Researcher: The target is an FAD-dependent monooxygenase from Actinomycetes.

Target sequence: MLLAGDAAHVHSPIGGQGLNLGLQDAMNLGWKLGLVVRGAAPESLLDTYTAERHPVGERVLRDTRAQVALMRPGPQVAALREVLAETLEIPAAKRHFIAMGNGTDIDYAPDSAHPLVGRFAPLQPVEREGRPLLMAGSEKIRDVVTGHTDRVRVVETAADPAFLLRPDGYVAWAASDGEVAGLAEALTLVAGP

Starting minibinder: SYEINFRLNRKLEKEVFNKDGSPEEVKKDVEERLKKLLEKGSRSKEDILEIEFYKALLYFLNN

Predicted complex (target, then binder):
């Protein structure tokens, strides 16, 4: 917690990010480099490691500096901590702050049409051994994925929206109502042609 | 510190990518590098990051 005070439940939003950052970087770069080494993706895929992970690191650095500033002694910073604590009783502000600390607010595609795309998906109860995962059930979606079933784990479900996960668990594509626009391109991105 | 992590991963990416070899040869090279790091008596922060990088890459090369 940015505000020092709850020792039994203290999770520095910044400290938690610091512990997981190396693992997240390794997972992001690892699947991309694995595809490139196998000849399944162009080396330009590796540029997306920089584009996706460098801003995350910059935000963590910013958040760390803010935390250090807030931990300084003195009546002025103490008053600031009190005002911030009051602000964090607003539910939306608290949710945002917690999401920052857990890294669940990371969005690699903030300009995407679908709000799920670019965000981490909750763990699915499906063993996929590092493969991309497609959660879908429409006939049109099955037709598009046919050429990738050896490299993409497909789980049939009536749930909407349908979505495709990257090997690192981030959503590469999502659509409602059996729509398939963009799916073929996303499959090529996460699994190769 | 995050800048050091980022630079290390970029360096390791280039070392693996610039290897002239089949995916199997890359895998063997990375396995040897990982083994040496795991056998060290003490590990720096950079060693820990390098281990995580190699483990992730092998995970994806094996699957």
């Amino acid at each position: 917690m940015l505000l020092a005070g709850d020792a039994a439940h203290v999770h520095s939003p910044i400290g938690g990010q610091g512990l997981n950052l190396g693992l997240q970087d390794a997972m992001n770069l690892g699947w991309k480099l694995g595809l490139v080494v196998r000849g399944a993706a162009p080396e330009s895929l590796l540029d997306t490691y920089t584009a996706e992970r460098h801003p995350v690191g910059e935000r963590v650095l910013r958040d760390t500096r803010a935390q250090v500033a807030l931990m300084r002694p003195g009546p002025q910073v103490a008053a600031l901590r009190e005002v911030l604590a009051e602000t964090l009783e607003i539910p939306a502000a608290k949710r945002h702050f917690i999401a920052m600390g857990n890294g669940t607010d990371i969005d690699y595609a903030p300009d995407s049409a679908h709000p799920l795309v670019g965000r981490f998906a909750p763990l699915q109860p499906v063993e996929r051994e590092g493969r991309p995962l497609l959660m879908a059930g429409s006939e049109k979606i099955r037709d598009v994925v046919t050429g990738h079933t050896d490299r993409v784990r497909v789980v049939e479900t009536a749930a909407d929206p349908a979505f495709l996960l990257r090997p690192d668990g981030y959503v590469a594509w999502a659509a409602s109502d059996g729509e398939v626009a963009g799916l073929a391109e996303a499959l090529t991105l996460v699994a190769g042609p | 510190s995050y800048e050091i992590n980022f630079r290390l991963n970029r360096k390791l990416e280039k070392e693996v990518f610039n290897k002239d070899g089949s995916p199997e040869e890359v895998k063997k090279d990375v396995e040897e590098r990982l083994k040496k790091l795991l056998e060290k008596g003490s590990r720096s922060k950079e060693d820990i990051l390098e281990i995580e990088f190699y483990k992730a890459l092998l995970y994806f090369l094996n699957n």

Modeller: All structures and binding effects here are computed estimates that would need checking by experiment.

Researcher: The first trial mutates the binder with V26->L/F60->W/L61->K. What happens?

Modeller: Predicted binding is far worse, so the starting design remains the template. Binder V26 and L61 originally rest against target V37, while binder F60 contacts target M27, G30, W31, G130 and P167. The variant has no reliable pose. Added bulk or charge could disturb this largely nonpolar patch.

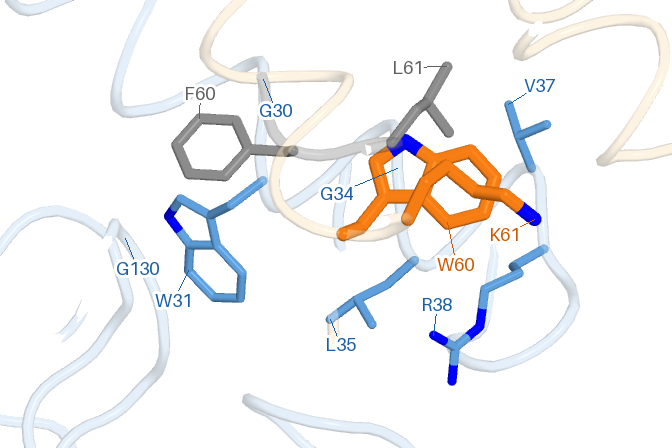
F60->W/L61->K near target W31, V37 and R38, with old side chains gray, new ones orange and target residues blue. Only one of the repeated predictions is pictured each time, with dashes for its possible hydrogen bonds; the text goes by what most predictions agree on, which may be fewer bonds.

Researcher: What about F6->E/E52->V/L61->M?

Modeller: This is also predicted to bind far worse, with no dependable placement. The template's F6, in its first helix, lies against target Y49, T50 and H54, whereas its E52 only grazes the target. Replacing that ring with a charge is a plausible cause, though the mutations aren't separated.

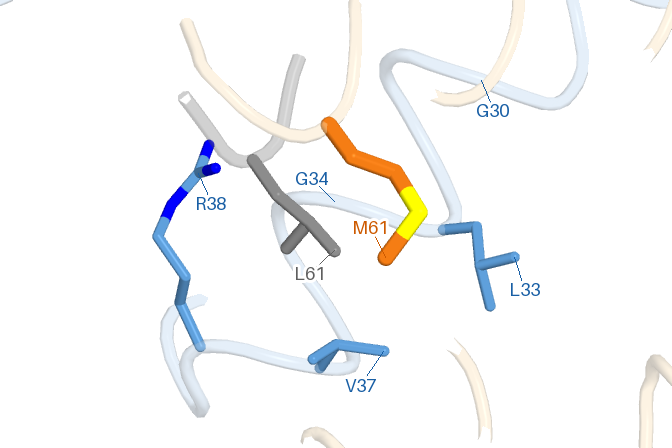
L61->M near target L33, G34 and V37.

Researcher: And F6->L/E52->D?

Modeller: Again the prediction is far worse binding and an uncertain pose. Leucine keeps binder position 6 hydrophobic, so the flat ring may matter against target Y49 and H54. Aspartate could also weaken the binder's third helix.

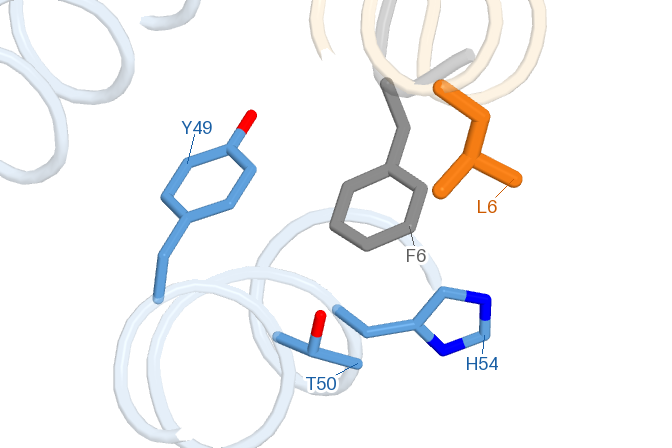
F6->L overlaid on the template's pose, beside target Y49, T50 and H54.

Researcher: How does F53->V/F60->N fare?

Modeller: It is predicted to bind far worse and cannot be placed reliably. The template's F53 covers target L29 and L33, which valine may be too short to reach. Any separate effect of asparagine is unknown.

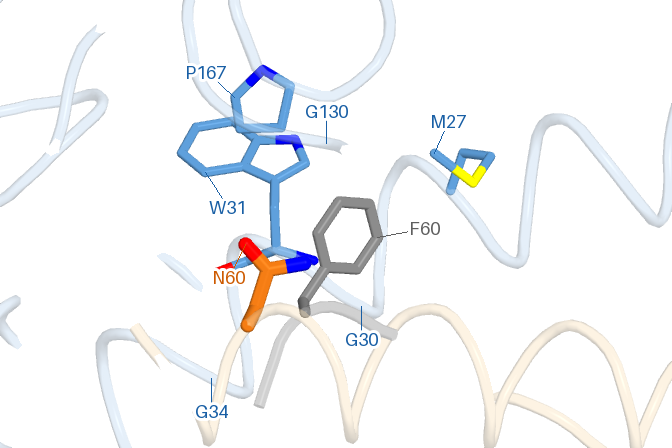
F60->N near target M27, W31 and P167.

Researcher: Next is E13->D/V26->A/L61->I.

Modeller: Expected binding is far worse, without a trustworthy pose. The template's E13 lies along target L29, L33 and L46, presumably using its carbon stem. Shortening it, while shrinking or reshaping the side chains against target V37, may loosen the fit.

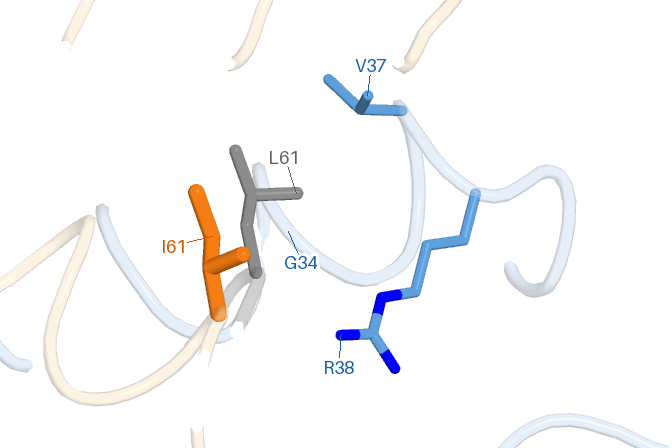
L61->I overlaid on the template's pose, beside target G34, V37 and R38.

Researcher: What does Y2->N/E3->F do?

Modeller: The design is predicted to bind worse. Binder Y2 sits on target L21, G57 and L61, and binder E3 brushes target H54, but neither replacement holds a steady contact. Hydrogen bonds from binder R10 to target T50 and from the binder's L61 backbone to target R38 also disappear. Asparagine probably suits that nonpolar surface poorly.

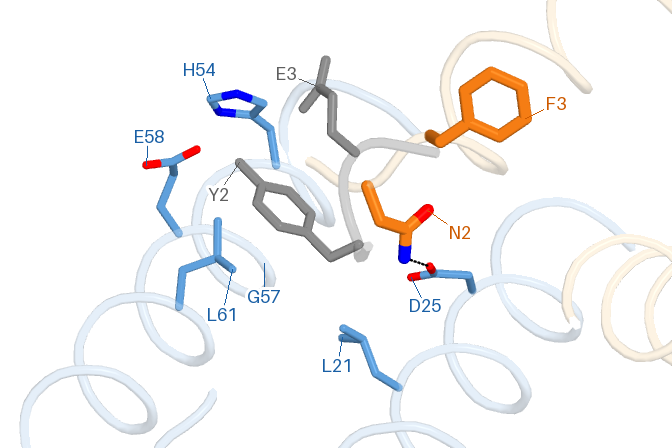
Y2->N/E3->F near target L21, H54, G57 and L61.

Researcher: And Y2->S/E13->L?

Modeller: Predicted binding becomes far worse, and the pose is unresolved. Serine, like asparagine, offers little to cover target L21 and L61. Leucine at binder position 13 would seem to suit the target leucines there, so the old contacts give no clear reason to blame it.

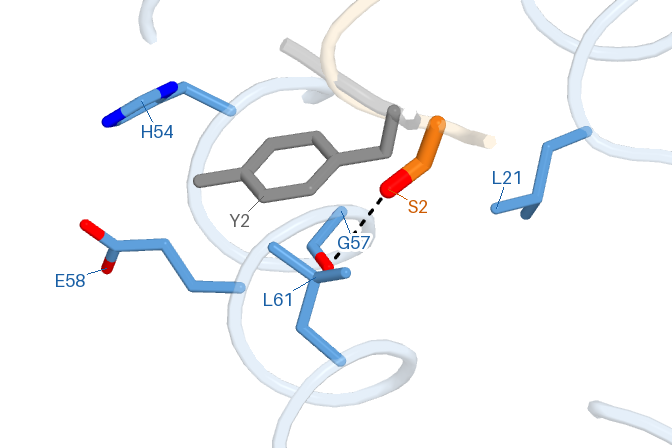
Y2->S near target L21, G57 and L61.

Researcher: How about F60->W/L61->E?

Modeller: This variant is predicted to bind far worse, with no convincing pose. As in the first trial, tryptophan may crowd target W31, and a charge replaces the leucine against target V37. Either could be responsible.

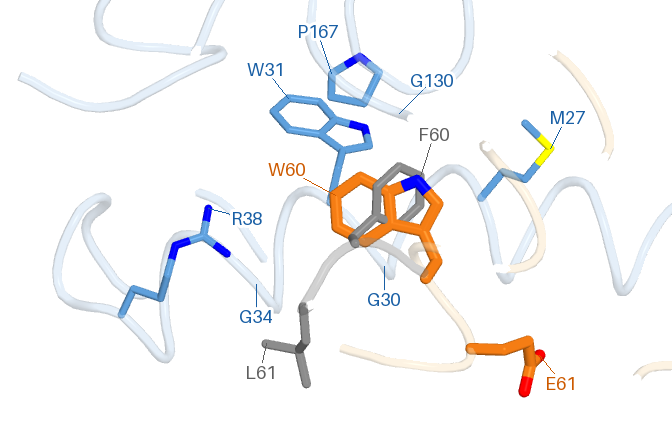
F60->W/L61->E near target W31, G34 and R38.

Researcher: What comes of N5->S/N9->V/L49->I?

Modeller: It is predicted to bind better and becomes the template. Binder S5 hydrogen-bonds to target D25, where asparagine had no stable contact. Binder V9 gives up asparagine's hydrogen bond to target Y49 but nestles among target D25, A26, L29 and Y49. Binder I49 settles on target G22, which leucine only skimmed, and binder F6 reaches target R53. Closer packing plausibly outweighs the losses, including binder R10's bond to target T50, but no single mutation can take the credit.

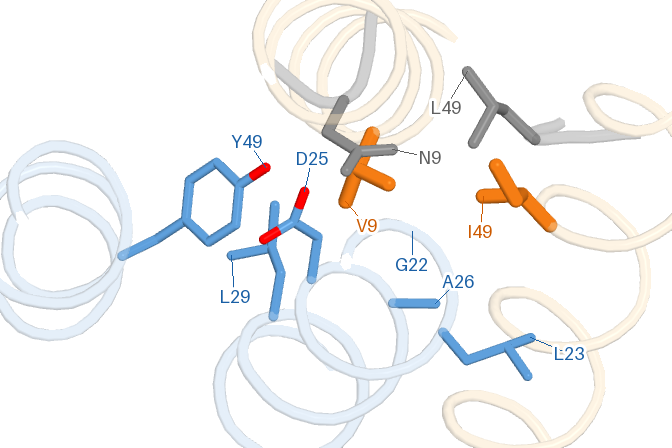
N9->V/L49->I near target G22, A26, L29 and Y49.

Researcher: From there, what about S5->K/F6->L/R10->T?

Modeller: The prediction is far worse binding, with no reliable pose. The mutations remove the serine that bonds to target D25, the ring against target Y49 and H54, and the arginine lying on target Y49. Every replacement of binder F6 has accompanied a large loss, though never alone.

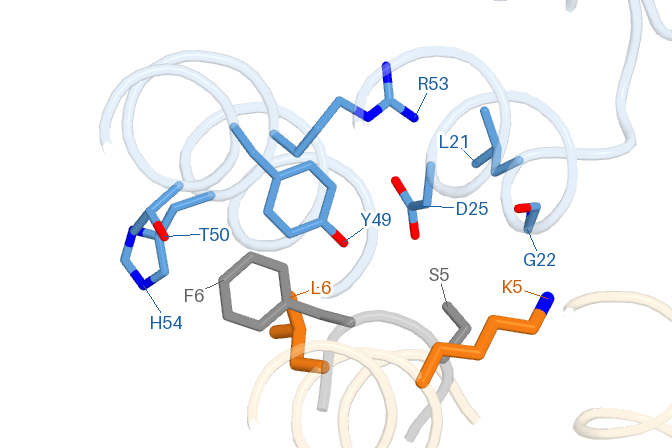
F6->L/S5->K near target D25, Y49 and H54.

Researcher: And Y2->P/F17->Y?

Modeller: Predicted binding is better, and both mutations join the template. Binder P2 keeps tyrosine's contacts with target G57 and L61 and adds target L21 and V60, suggesting that this position needs nonpolar surface but not an aromatic ring. Binder Y17, in a loop, retains phenylalanine's packing on target L33, V36, V37, E43 and L46, and adds a hydrogen bond to target E43. Binder R10 regains its bond to target T50, while binder Y59 loses its bond to the target's G130 backbone.

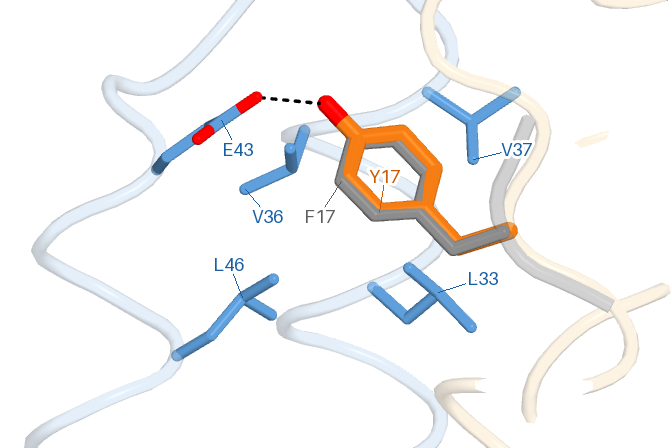
F17->Y near target L33, V36, V37, E43 and L46.

Researcher: What happens with K45->D/A56->I?

Modeller: Predicted binding is about the same, so the template stays. Binder position 45 touches target L19 with either charge. Binder I56 keeps alanine's contact with target G30 and adds target M27. Elsewhere, binder I49 gains target L19 and binder E52 loses target A26, so the changes may offset each other.

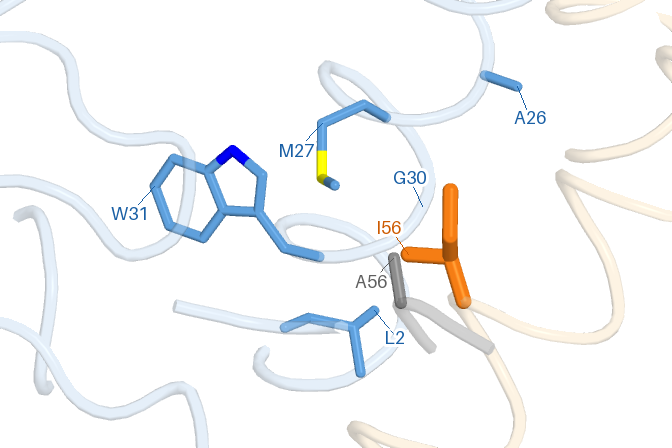
A56->I near target A26, M27 and G30.

Researcher: Next is E3->M/R10->F/K19->A.

Modeller: That is predicted to bind far worse, leaving the pose uncertain. The template's E3 has no lasting contact, but its R10 hydrogen-bonds to target T50 and the target's L46 backbone, and its K19 forms a salt bridge with target E43. Phenylalanine and alanine side chains cannot supply those interactions, which may explain the loss.

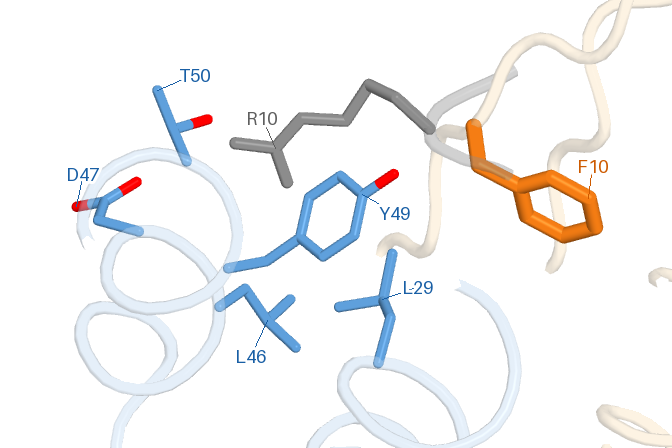
R10->F overlaid on the template's pose, beside target L46, Y49 and T50.

Researcher: How does E3->F/F60->Q do?

Modeller: Better binding is predicted, making this the template. Binder F3 now lies on target H54, G57 and E58, although binder P2 loses target L21. The same mutation made no steady contact alongside Y2->N, so its value probably depends on context. Binder Q60 gives up phenylalanine's contacts with target L35 and P167, keeps target W31, G34 and the backbone bond to target R38, and hydrogen-bonds to the target's G130 backbone. Glutamine may have reach that asparagine lacks, without tryptophan's bulk, but none was tested alone.

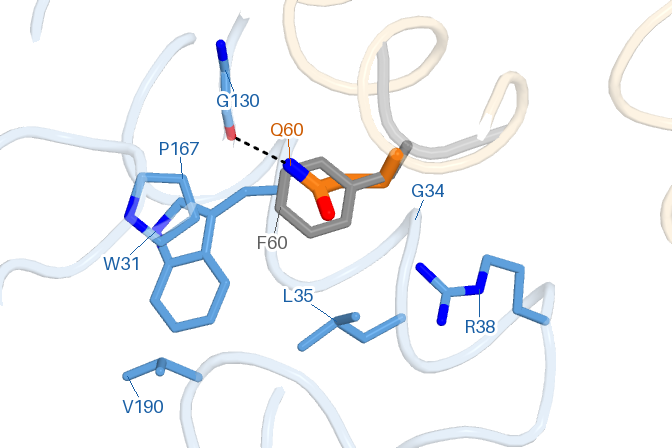
F60->Q near target W31, G34, R38 and G130.

Researcher: And V9->Q/Y17->F?

Modeller: Predicted binding is far worse, and the template stays. The binder shifts, neither new residue holds a steady contact, and binder P2 and F3 lose some packing. Phenylalanine served at binder position 17 in earlier templates, so I suspect glutamine fits poorly in valine's place beside target A26 and L29. Losing the hydrogen bond to target E43 may contribute.

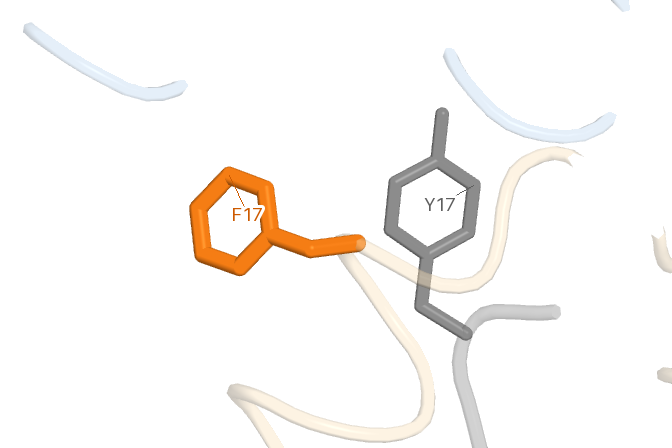
Y17->F with the old binder overlaid on the new pose, and no target residue near enough to draw.

Researcher: Which design is best overall?

Modeller: The template carrying Y2->P/E3->F/N5->S/N9->V/F17->Y/L49->I/F60->Q is predicted to bind far better than the start, with a confidently modelled interface.

Final sequence: SPFISFRLVRKLEKEVYNKDGSPEEVKKDVEERLKKLLEKGSRSKEDIIEIEFYKALLYQLNN

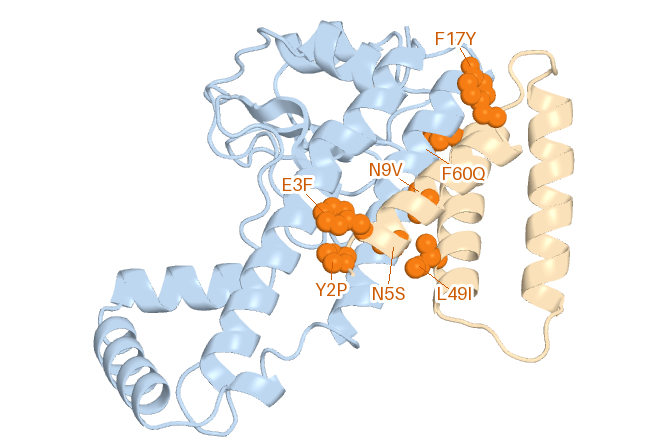
The final complex, with the target pale blue, the binder pale orange and side chains that differ from the start as orange spheres.

Researcher: What does this target want from a binder?

Modeller: The predictions favor nonpolar cover along its helices: binder P2 and F3 around target G57, aromatic F6 against target Y49 and H54, compact V9 and bulky F53 at target L29, and V26 and L61 on target V37.

They also favor polar partners around that core: binder S5 for target D25, R10 for target T50, Y17 and K19 for target E43, and Q60 for the target's G130 backbone.

Since mutations came in groups, the warnings are tentative. The predictions argue against small polar residues at binder position 2, replacing the binder's F6, E13 or F53, stripping its R10 and K19, and placing glutamine at position 9, tryptophan at 60 or a charge at 61.